# Fitting an antibody to the strands and helices of a GIY-YIG protein

Burying a protein surface poses a twofold problem: nonpolar side chains must meet with matching shapes, and polar groups stripped of water need new partners. Here the surface belongs to a GIY-YIG domain-containing protein from Thermotogales, and the binder is an antibody Fv. The structures and binding effects described are all computed predictions, not measurements.

Target: MKGSYILVLELSEDRKIYKWDLKRGLYVYVGSAMNNMEKRIQRHLSSKKKFHWHIDYLLEHATVKYIFMISSNKKIEEEISKQFSKEFSGPKGFGSTDLDVETNLYYIDDFEKFMRLVSEYLNSILH

Starting design: VH: EVQLVESGGGLVQPGGSLRLSCAASGYTDQPDPPHWVRQAPGKGLEWIGGIFDDSKVLIFSPKFKGRFTISADTSKNTAYLQMNSLRAEDTAVYYCARATKDSAFRYWGQGTLVTVSS VL: DIQMTQSPSSLSASVGDRVTITCRASSSFKSGYVHWYQQKPGKAPKLLIYSASKLQSGVPSRFSGSRSGTDFTLTISSLQPEDFATYYCQQALYGSLLFTFGQGTKVEIK

Here is the predicted structure of the unmutated complex.
């Protein structure tokens, strides 16, 4: 499977992650894997990995709550992240810097609002 | 007339892998593949995950992250649950269940037992 | 937490009794649909009530469901010998993307 994915994460206490001071709470990370998304997700959840991405540092301390895998022949990561940026914010520069977004990690202060955005987005790509 | 038949259960050692199959037959107005639900002995029902939106969207419960993968072959009307790095707590009956448009699980298989033990 | 809160976890009753089981859905969304299932030992769950109060085809009329806000109730008006089973509520949340079951209620013979 190839495309984009969403990780819902919980950070149980305030922590410095890489170069960012993150508050405890729920976060959402958006990523893409155009070769093997299942293997990418397995790597994210593994404790046996080298740190290559910003998300690797966060996952050392955060618990993954939900995983959304969205099949696509093209990267829709930026499109998804732009939807989240309308209502949520996160640490500037987290994730890929080649996208037209400030971050791929969003602090979720309202999980119901997050799920409405996800549901509306998924419904919109059916139409 | 709608029928779901799970297969592929059995005894497996910790750290092993197993693939379950759910063969679906009969008409339904819900196009999505069956969902996977498990039940440990003497315990409640646990939703594992589902495939949505013409197999474009997969959603997993947190309890099964990274060890279980779901897929479907629509040409065979078959859903799959791939289980890796199995642990004793994965011992359960595994059901496939098809949701209808009201999101009720109206159709269930009889389940397949997976036992993870030395 | 998305987990539905179901009560009681078990109860003992006699044939002919009125039995009431409750399930509290997440208060996060107004649009949650709640469904009720019966499961007998060694068998798959069976749908009884869907969309809070609608009786599934082939289910006896002694089963009924009701809703008050986020509280959902399954009632068996006069318990029969074949009704001794475990009962589960189930919710589909967030545009039917997340699915969760209550913990179950075991109904035992007194």
């Amino acid at each position: 499977m190839k495309g984009s994915y969403i990780l819902v994460l919980e950070l149980s206490e305030d922590r410095k992650i890489y170069k960012w001071d993150l508050k405890r709470g729920l976060y959402v990370y958006v990523g893409s894997a155009m070769n093997n998304m299942e293997k990418r997700i397995q790597r994210h959840l593994s404790s046996k990995k080298k740190f290559h991405w910003h998300i690797d540092y966060l996952l050392e301390h955060a618990t993954v709550k939900y995983i959304f895998m969205i099949s696509s022949n093209k990267k829709i990561e930026e499109e998804i992240s732009k939807q989240f940026s309308k209502e949520f914010s996160g640490p500037k520069g987290f994730g890929s810097t080649d996208l037209d977004v400030e971050t791929n990690l969003y602090y979720i202060d309202d999980f119901e609002k997050f799920m409405r955005l996800v549901s509306e987005y998924l419904n919109s790509i059916l139409h | 007339e709608v029928q779901l038949v799970e297969s592929g259960g059995g005894l497996v050692q910790p750290g092993g892998s197993l693939r379950l199959s759910c063969a679906a037959s009969g008409y339904t107005d819900q196009p999505d593949p069956p969902h996977w639900v498990r039940q440990a002995p003497g315990k409640g029902l646990e939703w594992i995950g589902g495939i949505f939106d013409d197999s474009k969207v997969l959603i997993f419960s947190p309890k099964f992250k990274g060890r279980f993968t779901i897929s479907a072959d629509t040409s065979k009307n078959t859903a799959y649950l791939q289980m890796n790095s199995l642990r004793a707590e994965d011992t359960a009956v595994y059901y496939c269940a098809r949701a209808t448009k009201d999101s009720a699980f109206r159709y269930w298989g009889q389940g397949t037992l997976v036992t993870v033990s030395s | 937490d998305i987990q539905m809160t179901q009560s009681p976890s078990s109860l003992s009753a006699s044939v002919g009794d009125r039995v009431t089981i409750t399930c509290r859905a997440s208060s996060s969304f107004k649009s949650g649909y709640v469904h009720w299932y019966q499961q007998k030992p060694g068998k798959a769950p069976k749908l009884l009530i869907y969309s809070a109060s609608k009786l599934q085809s082939g289910v006896p009329s002694r089963f009924s469901g009701s809703r008050s806000g986020t509280d959902f109730t399954l009632t068996i008006s006069s318990l029969q010998p074949e009704d001794f089973a475990t009962y589960y509520c189930q919710q589909a949340l967030y545009g039917s993307l997340l699915f969760t079951f209550g913990q179950g209620t075991k109904v035992e013979i007194k």

Numbering is sequential along each chain, without an antibody scheme. Antibody residues are marked heavy or light; all others are the target's. Initially, heavy CDR-H2 and adjoining framework pair with the target strand from Ile67 to Ser71, while light CDR-L3 meets the helix bearing Met115. This design is the current lead as the trials begin.

## Trial 1: heavy V57K/I59L, light S27E/Y94D

These mutations rank far lower, and no reliable pose emerges. Charges replace heavy Val57, which lay against Leu122, and light Tyr94, which met Glu112 and Met115. Costly desolvation and repulsion from Glu112 are plausible causes, though neither is isolated.

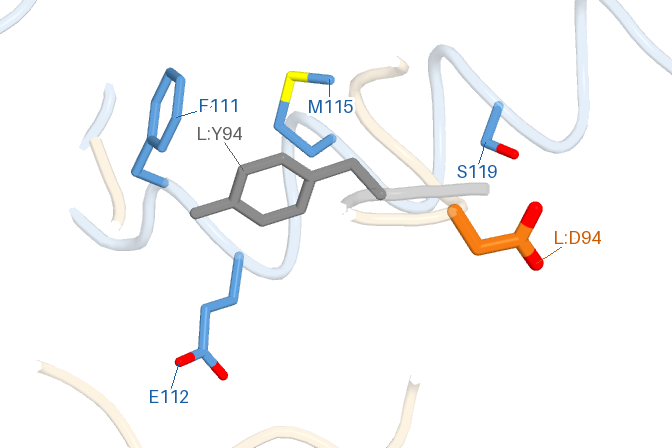
Light Y94D, overlaid on the earlier pose near Glu112 and Met115, with the old side chain gray, the new orange and the target blue. Here and below, any dashes link polar atoms that lie close in one sampled model; the text follows the consensus of the predictions, so the two can differ.

## Trial 2: heavy V57L

Heavy V57L is predicted to boost binding and enters the current lead. This CDR-H2 position keeps its contact with Leu122, and the longer branched side chain probably fits that nonpolar neighbor better. Elsewhere, light Asp1 gains a salt bridge to Lys65.

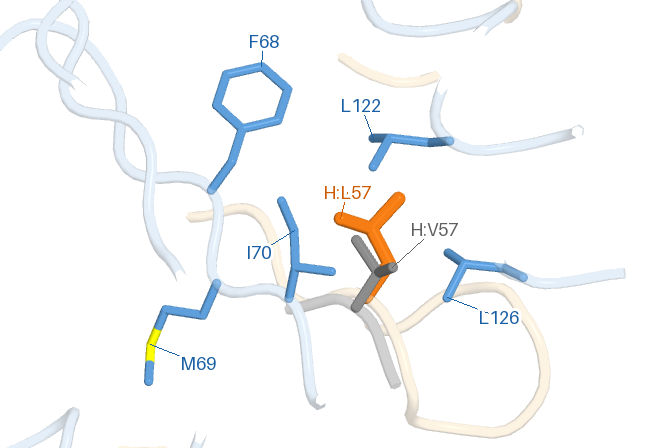
Heavy V57L beside Phe68, Leu122 and Leu126.

## Trial 3: heavy F52S/L58V, light Y94F/L98V

Computed binding goes up, and the whole set is carried forward. Light Phe94 leaves Glu112 and settles among Tyr66, Phe68, Phe111, Phe114, Met115 and Val118. Losing the hydroxyl plausibly lets the ring enter this hydrophobic pocket, while the smaller light Val98 rests on Tyr66 and Phe68. Heavy Ser52 now touches Leu126, and heavy Val58 preserves the backbone hydrogen bond to Met69. Individual contributions cannot be separated.

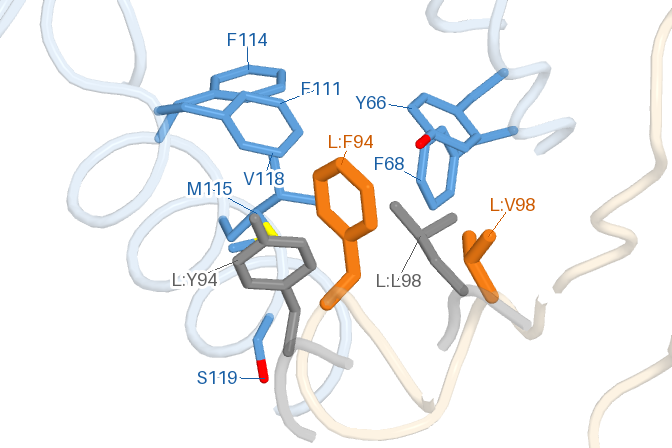
Light Y94F/L98V amid Tyr66, Phe68, Phe114 and Met115.

## Trial 4: heavy K56T/L57M

The pair is markedly inferior by the score. Heavy Thr56 retains the backbone bond to Ser71, but heavy Met57 trades Leu122 for Ile70, and heavy Ser52 loses Leu126. The flexible methionine may sit less well against the helix than leucine.

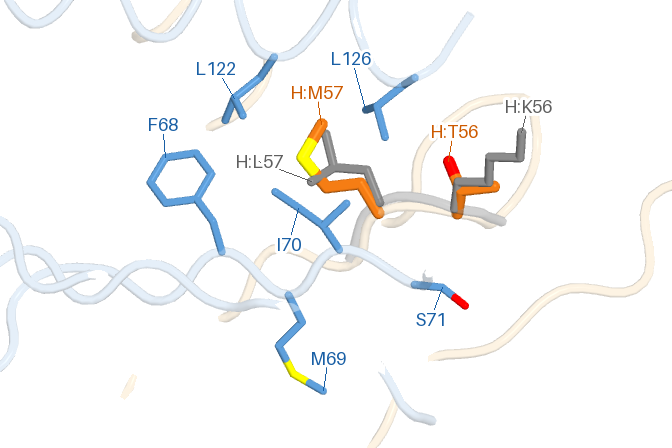
Heavy K56T/L57M near Ile70, Ser71, Leu122 and Leu126.

## Trial 5: heavy P33A, light L97Y

This variant ranks higher and becomes the current lead. Light Leu97 touched Phe68 and Leu122; tyrosine instead spans Leu122 and Leu126 and hydrogen-bonds to Asn123. A ring with a polar tip seems suited to this mixed surface. Heavy Lys56 also gains a bond to the Ile125 backbone. Heavy position 33 has no lasting target contact either way, although an indirect effect remains possible.

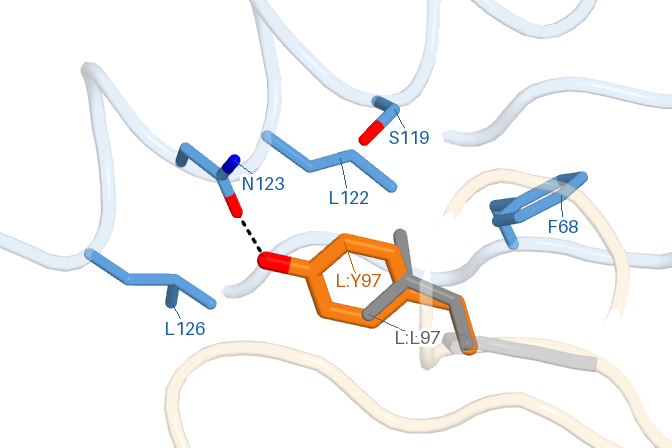
Light L97Y beside Leu122, Asn123 and Leu126.

## Trial 6: light S28Y/F94V

Light S28Y/F94V is computed to be unfavorable. Light Val94 holds none of the phenylalanine's pocket contacts, presumably lacking the reach. In CDR-L1, light Tyr28 meets Leu26, whereas serine only grazed Phe111. Heavy Ser52 and Leu57 lose Leu126, suggesting that the binder shifts.

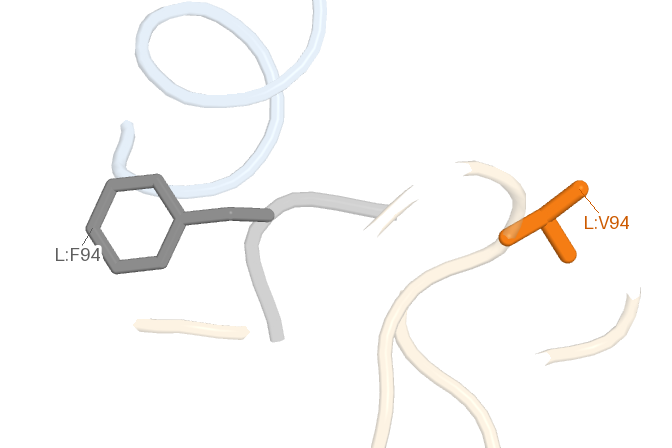
Light F94V, with the old binder overlaid on the new pose and no target residue near enough to draw.

## Trial 7: heavy V58F, light S31A/G95L/Y97W

Computed binding goes down sharply. Light Ala31 forfeits the serine's hydrogen bonds to Glu112, and light Trp97 keeps Leu126 but loses Leu122 and Asn123. Light Leu95 finds no steady partner, while heavy Phe58 still pairs with the Met69 backbone. The lost polar contacts may explain part of the drop.

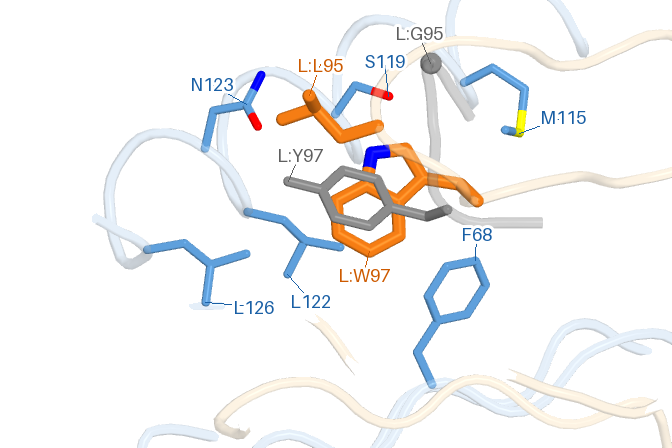
Light G95L/Y97W near Ser119, Leu122, Asn123 and Leu126.

## Trial 8: light Q56H

Light Q56H ranks about level with the current lead and is not retained. Neither glutamine nor histidine engages the target from this CDR-L2 position.

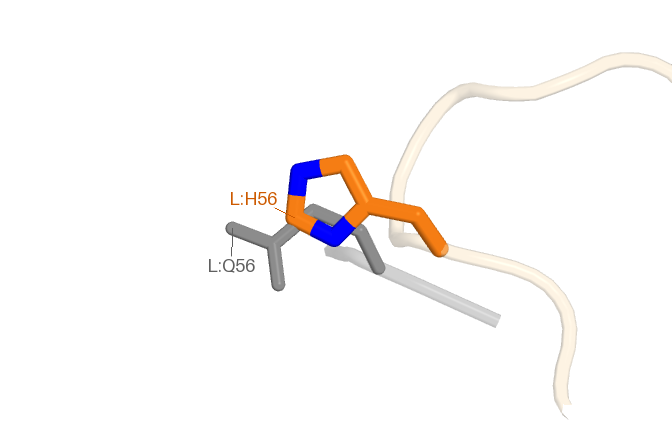
Light Q56H, with no target residue near enough to draw.

## Trial 9: light F94W/Y97D

These mutations are predicted to diminish binding greatly, leaving the pose uncertain. Tryptophan may overfill the pocket that held light Phe94, and aspartate brings charge where light Tyr97 covered Leu122 and Leu126. Either could be responsible.

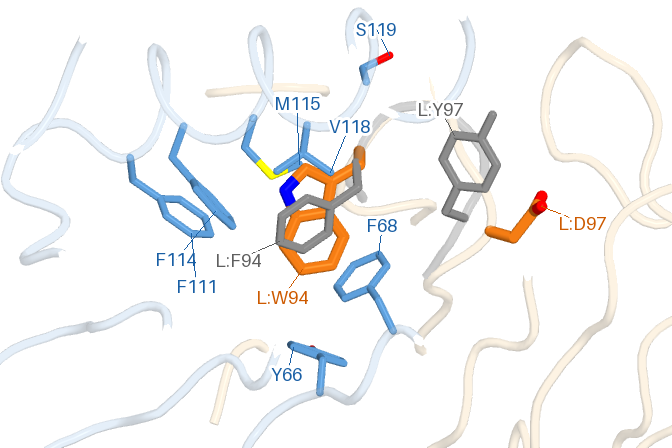
Light F94W/Y97D with Tyr66, Phe68, Phe114 and Met115.

## Trial 10: light V98T

Light V98T alone ranks far lower. Threonine resembles valine in shape and still touches Tyr66 and Phe68, so the likely penalty is a hydroxyl placed against aromatic rings without a good partner. Heavy Lys56 and light Ser31 also lose backbone-involving hydrogen bonds to Ile125 and Glu112, respectively.

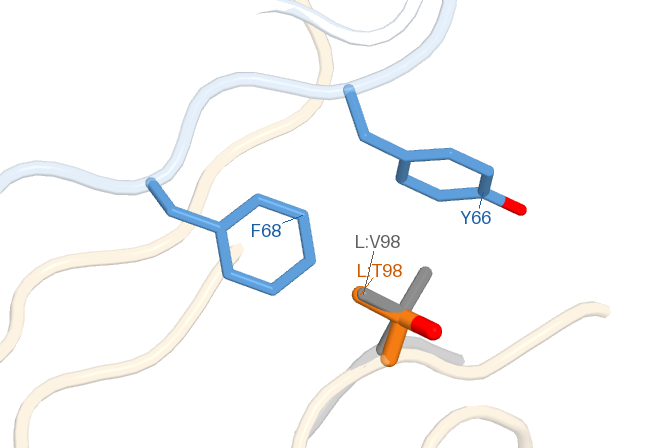
Light V98T against Tyr66 and Phe68.

## Trial 11: light S28D/Y97V

The combination is computed to be strongly unfavorable. Light Val97 only skims Phe68 and Leu122, apparently too short to cover Leu126, and it cannot hydrogen-bond to the Asn123 side chain. Light Asp28 makes no lasting contact, and heavy Lys56 loses Ile125 and Leu126.

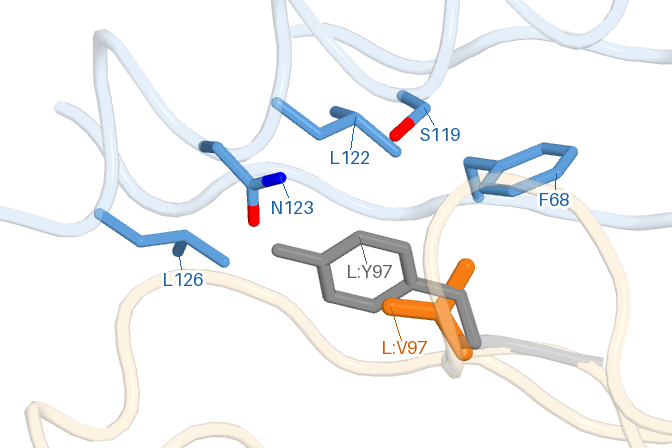
Light Y97V near Phe68, Leu122, Asn123 and Leu126.

## Trial 12: light Y97V/V98W

By the score, this variant is far inferior. Light Trp98 reaches beyond Tyr66 and Phe68 to Val8, Phe114 and Met115, but light Val97 touches only Phe68, giving up the helix. The extra aromatic surface does not rescue the pair, though its own effect is unresolved.

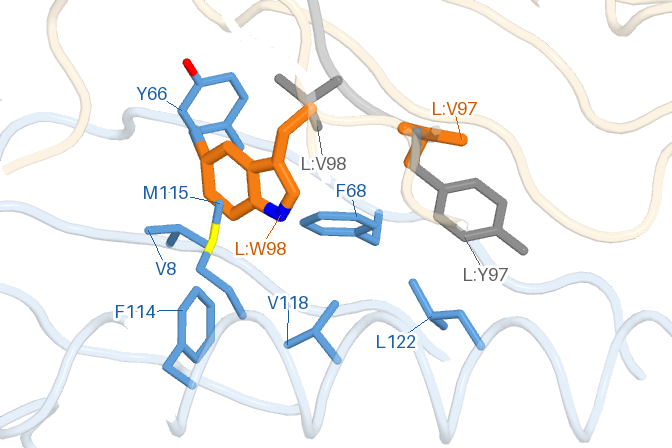
Light Y97V/V98W amid Val8, Tyr66, Phe68 and Phe114.

## Trial 13: heavy L57H, light S31H

The histidines rank much lower and yield no dependable pose. One puts a polar ring where heavy Leu57 met Leu122 and Leu126; the other replaces light Ser31, the small partner of Glu112. Both could disturb the fit.

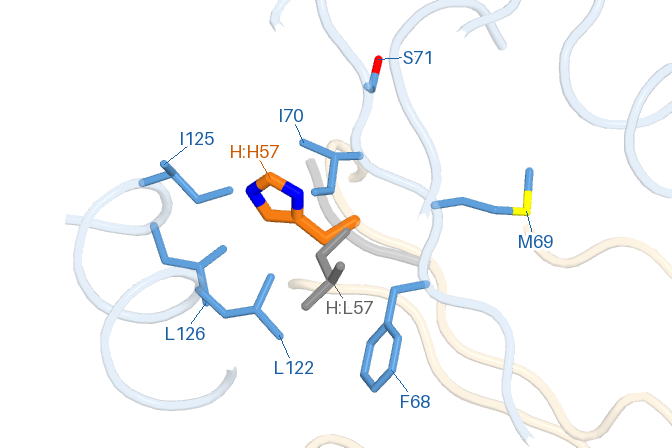
Heavy L57H near Ile70, Leu122 and Leu126.

## Trial 14: heavy K56I, light F94L

Computed binding goes down steeply. Light Leu94 retains just Phe68 and Met115, suggesting that it fills the pocket less fully than phenylalanine. Heavy Ile56 keeps Ser71 and Leu126 but, lacking lysine's amine, loses the bond to the Ile125 backbone.

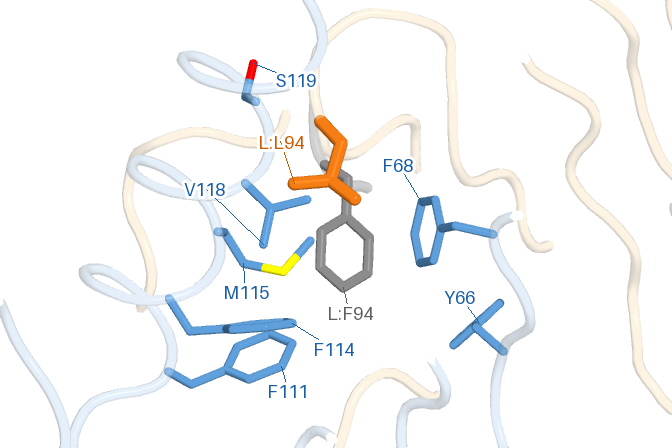
Light F94L among Tyr66, Phe68, Phe114 and Met115.

## Trial 15: heavy V58I, light F29L/G95S/Y97L

This set is predicted to diminish binding substantially. Heavy Ile58 maintains the Met69 backbone pairing, light Leu29 adds Met115 to its Phe111 contact, and light Ser95 hydrogen-bonds to Ser119. Light Leu97, however, falls back onto Phe68, and losing the tyrosine's helix contacts may outweigh those gains.

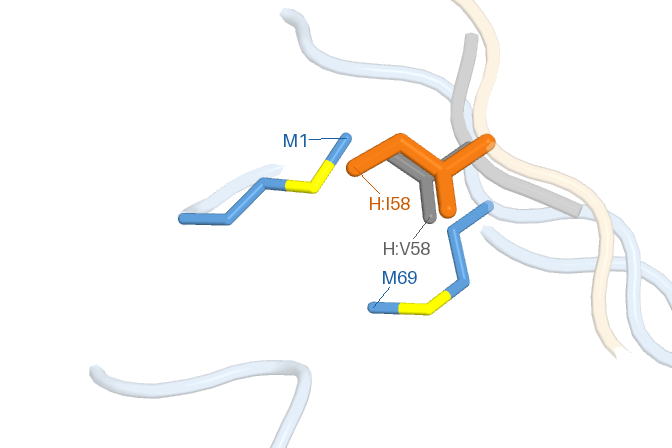
Heavy V58I beside Met1 and Met69.

## Trial 16: heavy L57M/V58M

The methionines rank far lower. Heavy Met57 adds Ile70 while keeping Leu122 and Leu126, and heavy Met58 preserves the Met1 and Met69 contacts. These local contacts do not explain the decline, although hydrogen bonds to Ile125 and Glu112 are lost elsewhere.

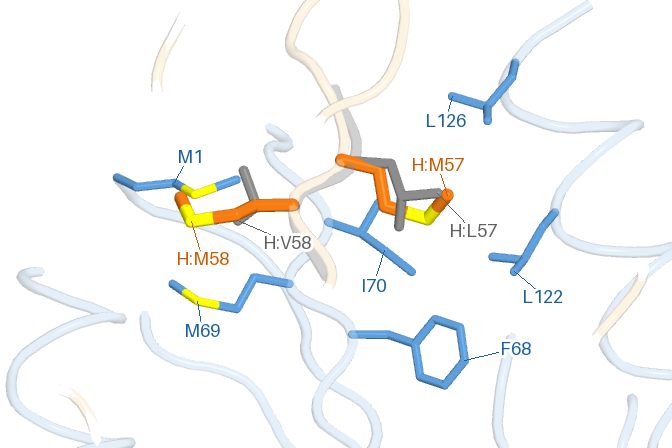
Heavy L57M/V58M near Met1, Met69, Ile70 and Leu122.

## What this target asks of a binder

The best design comes from trial 5 and carries heavy P33A/F52S/V57L/L58V and light Y94F/L97Y/L98V. It ranks far higher than the start, with a confidently predicted interface.

Final design: VH: EVQLVESGGGLVQPGGSLRLSCAASGYTDQPDAPHWVRQAPGKGLEWIGGISDDSKLVIFSPKFKGRFTISADTSKNTAYLQMNSLRAEDTAVYYCARATKDSAFRYWGQGTLVTVSS VL: DIQMTQSPSSLSASVGDRVTITCRASSSFKSGYVHWYQQKPGKAPKLLIYSASKLQSGVPSRFSGSRSGTDFTLTISSLQPEDFATYYCQQALFGSYVFTFGQGTKVEIK

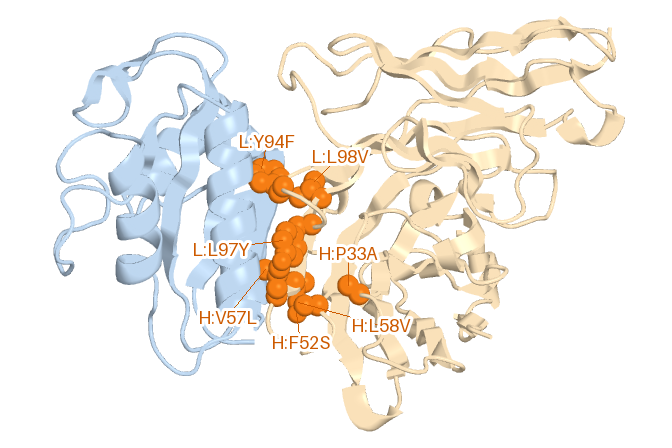
The final complex, with the target pale blue, the binder pale orange and side chains changed from the start as orange spheres.

The predictions favor a hydrophobic center bordered by hydrogen bonds. On the light chain, that means phenylalanine at 94 for the pocket between strand and helix, nonpolar valine at 98 against Tyr66 and Phe68, and tyrosine at 97 to cover Leu122 and Leu126 while bonding to Asn123. Light Ser31 provides a small polar partner for Glu112.

On the heavy chain, they favor leucine at 57 against the helix, lysine at 56 reaching the Ile125 backbone, and a compact valine at 58, with backbone pairing to Ser71 and Met69 intact.

They disfavor polar or charged side chains at heavy 57 and light 94 or 98, methionine at heavy 57, and smaller or larger substitutes for light Phe94 and Tyr97. Only heavy V57L and light V98T isolate an interface position, so the remaining preferences are inferred from combined mutations.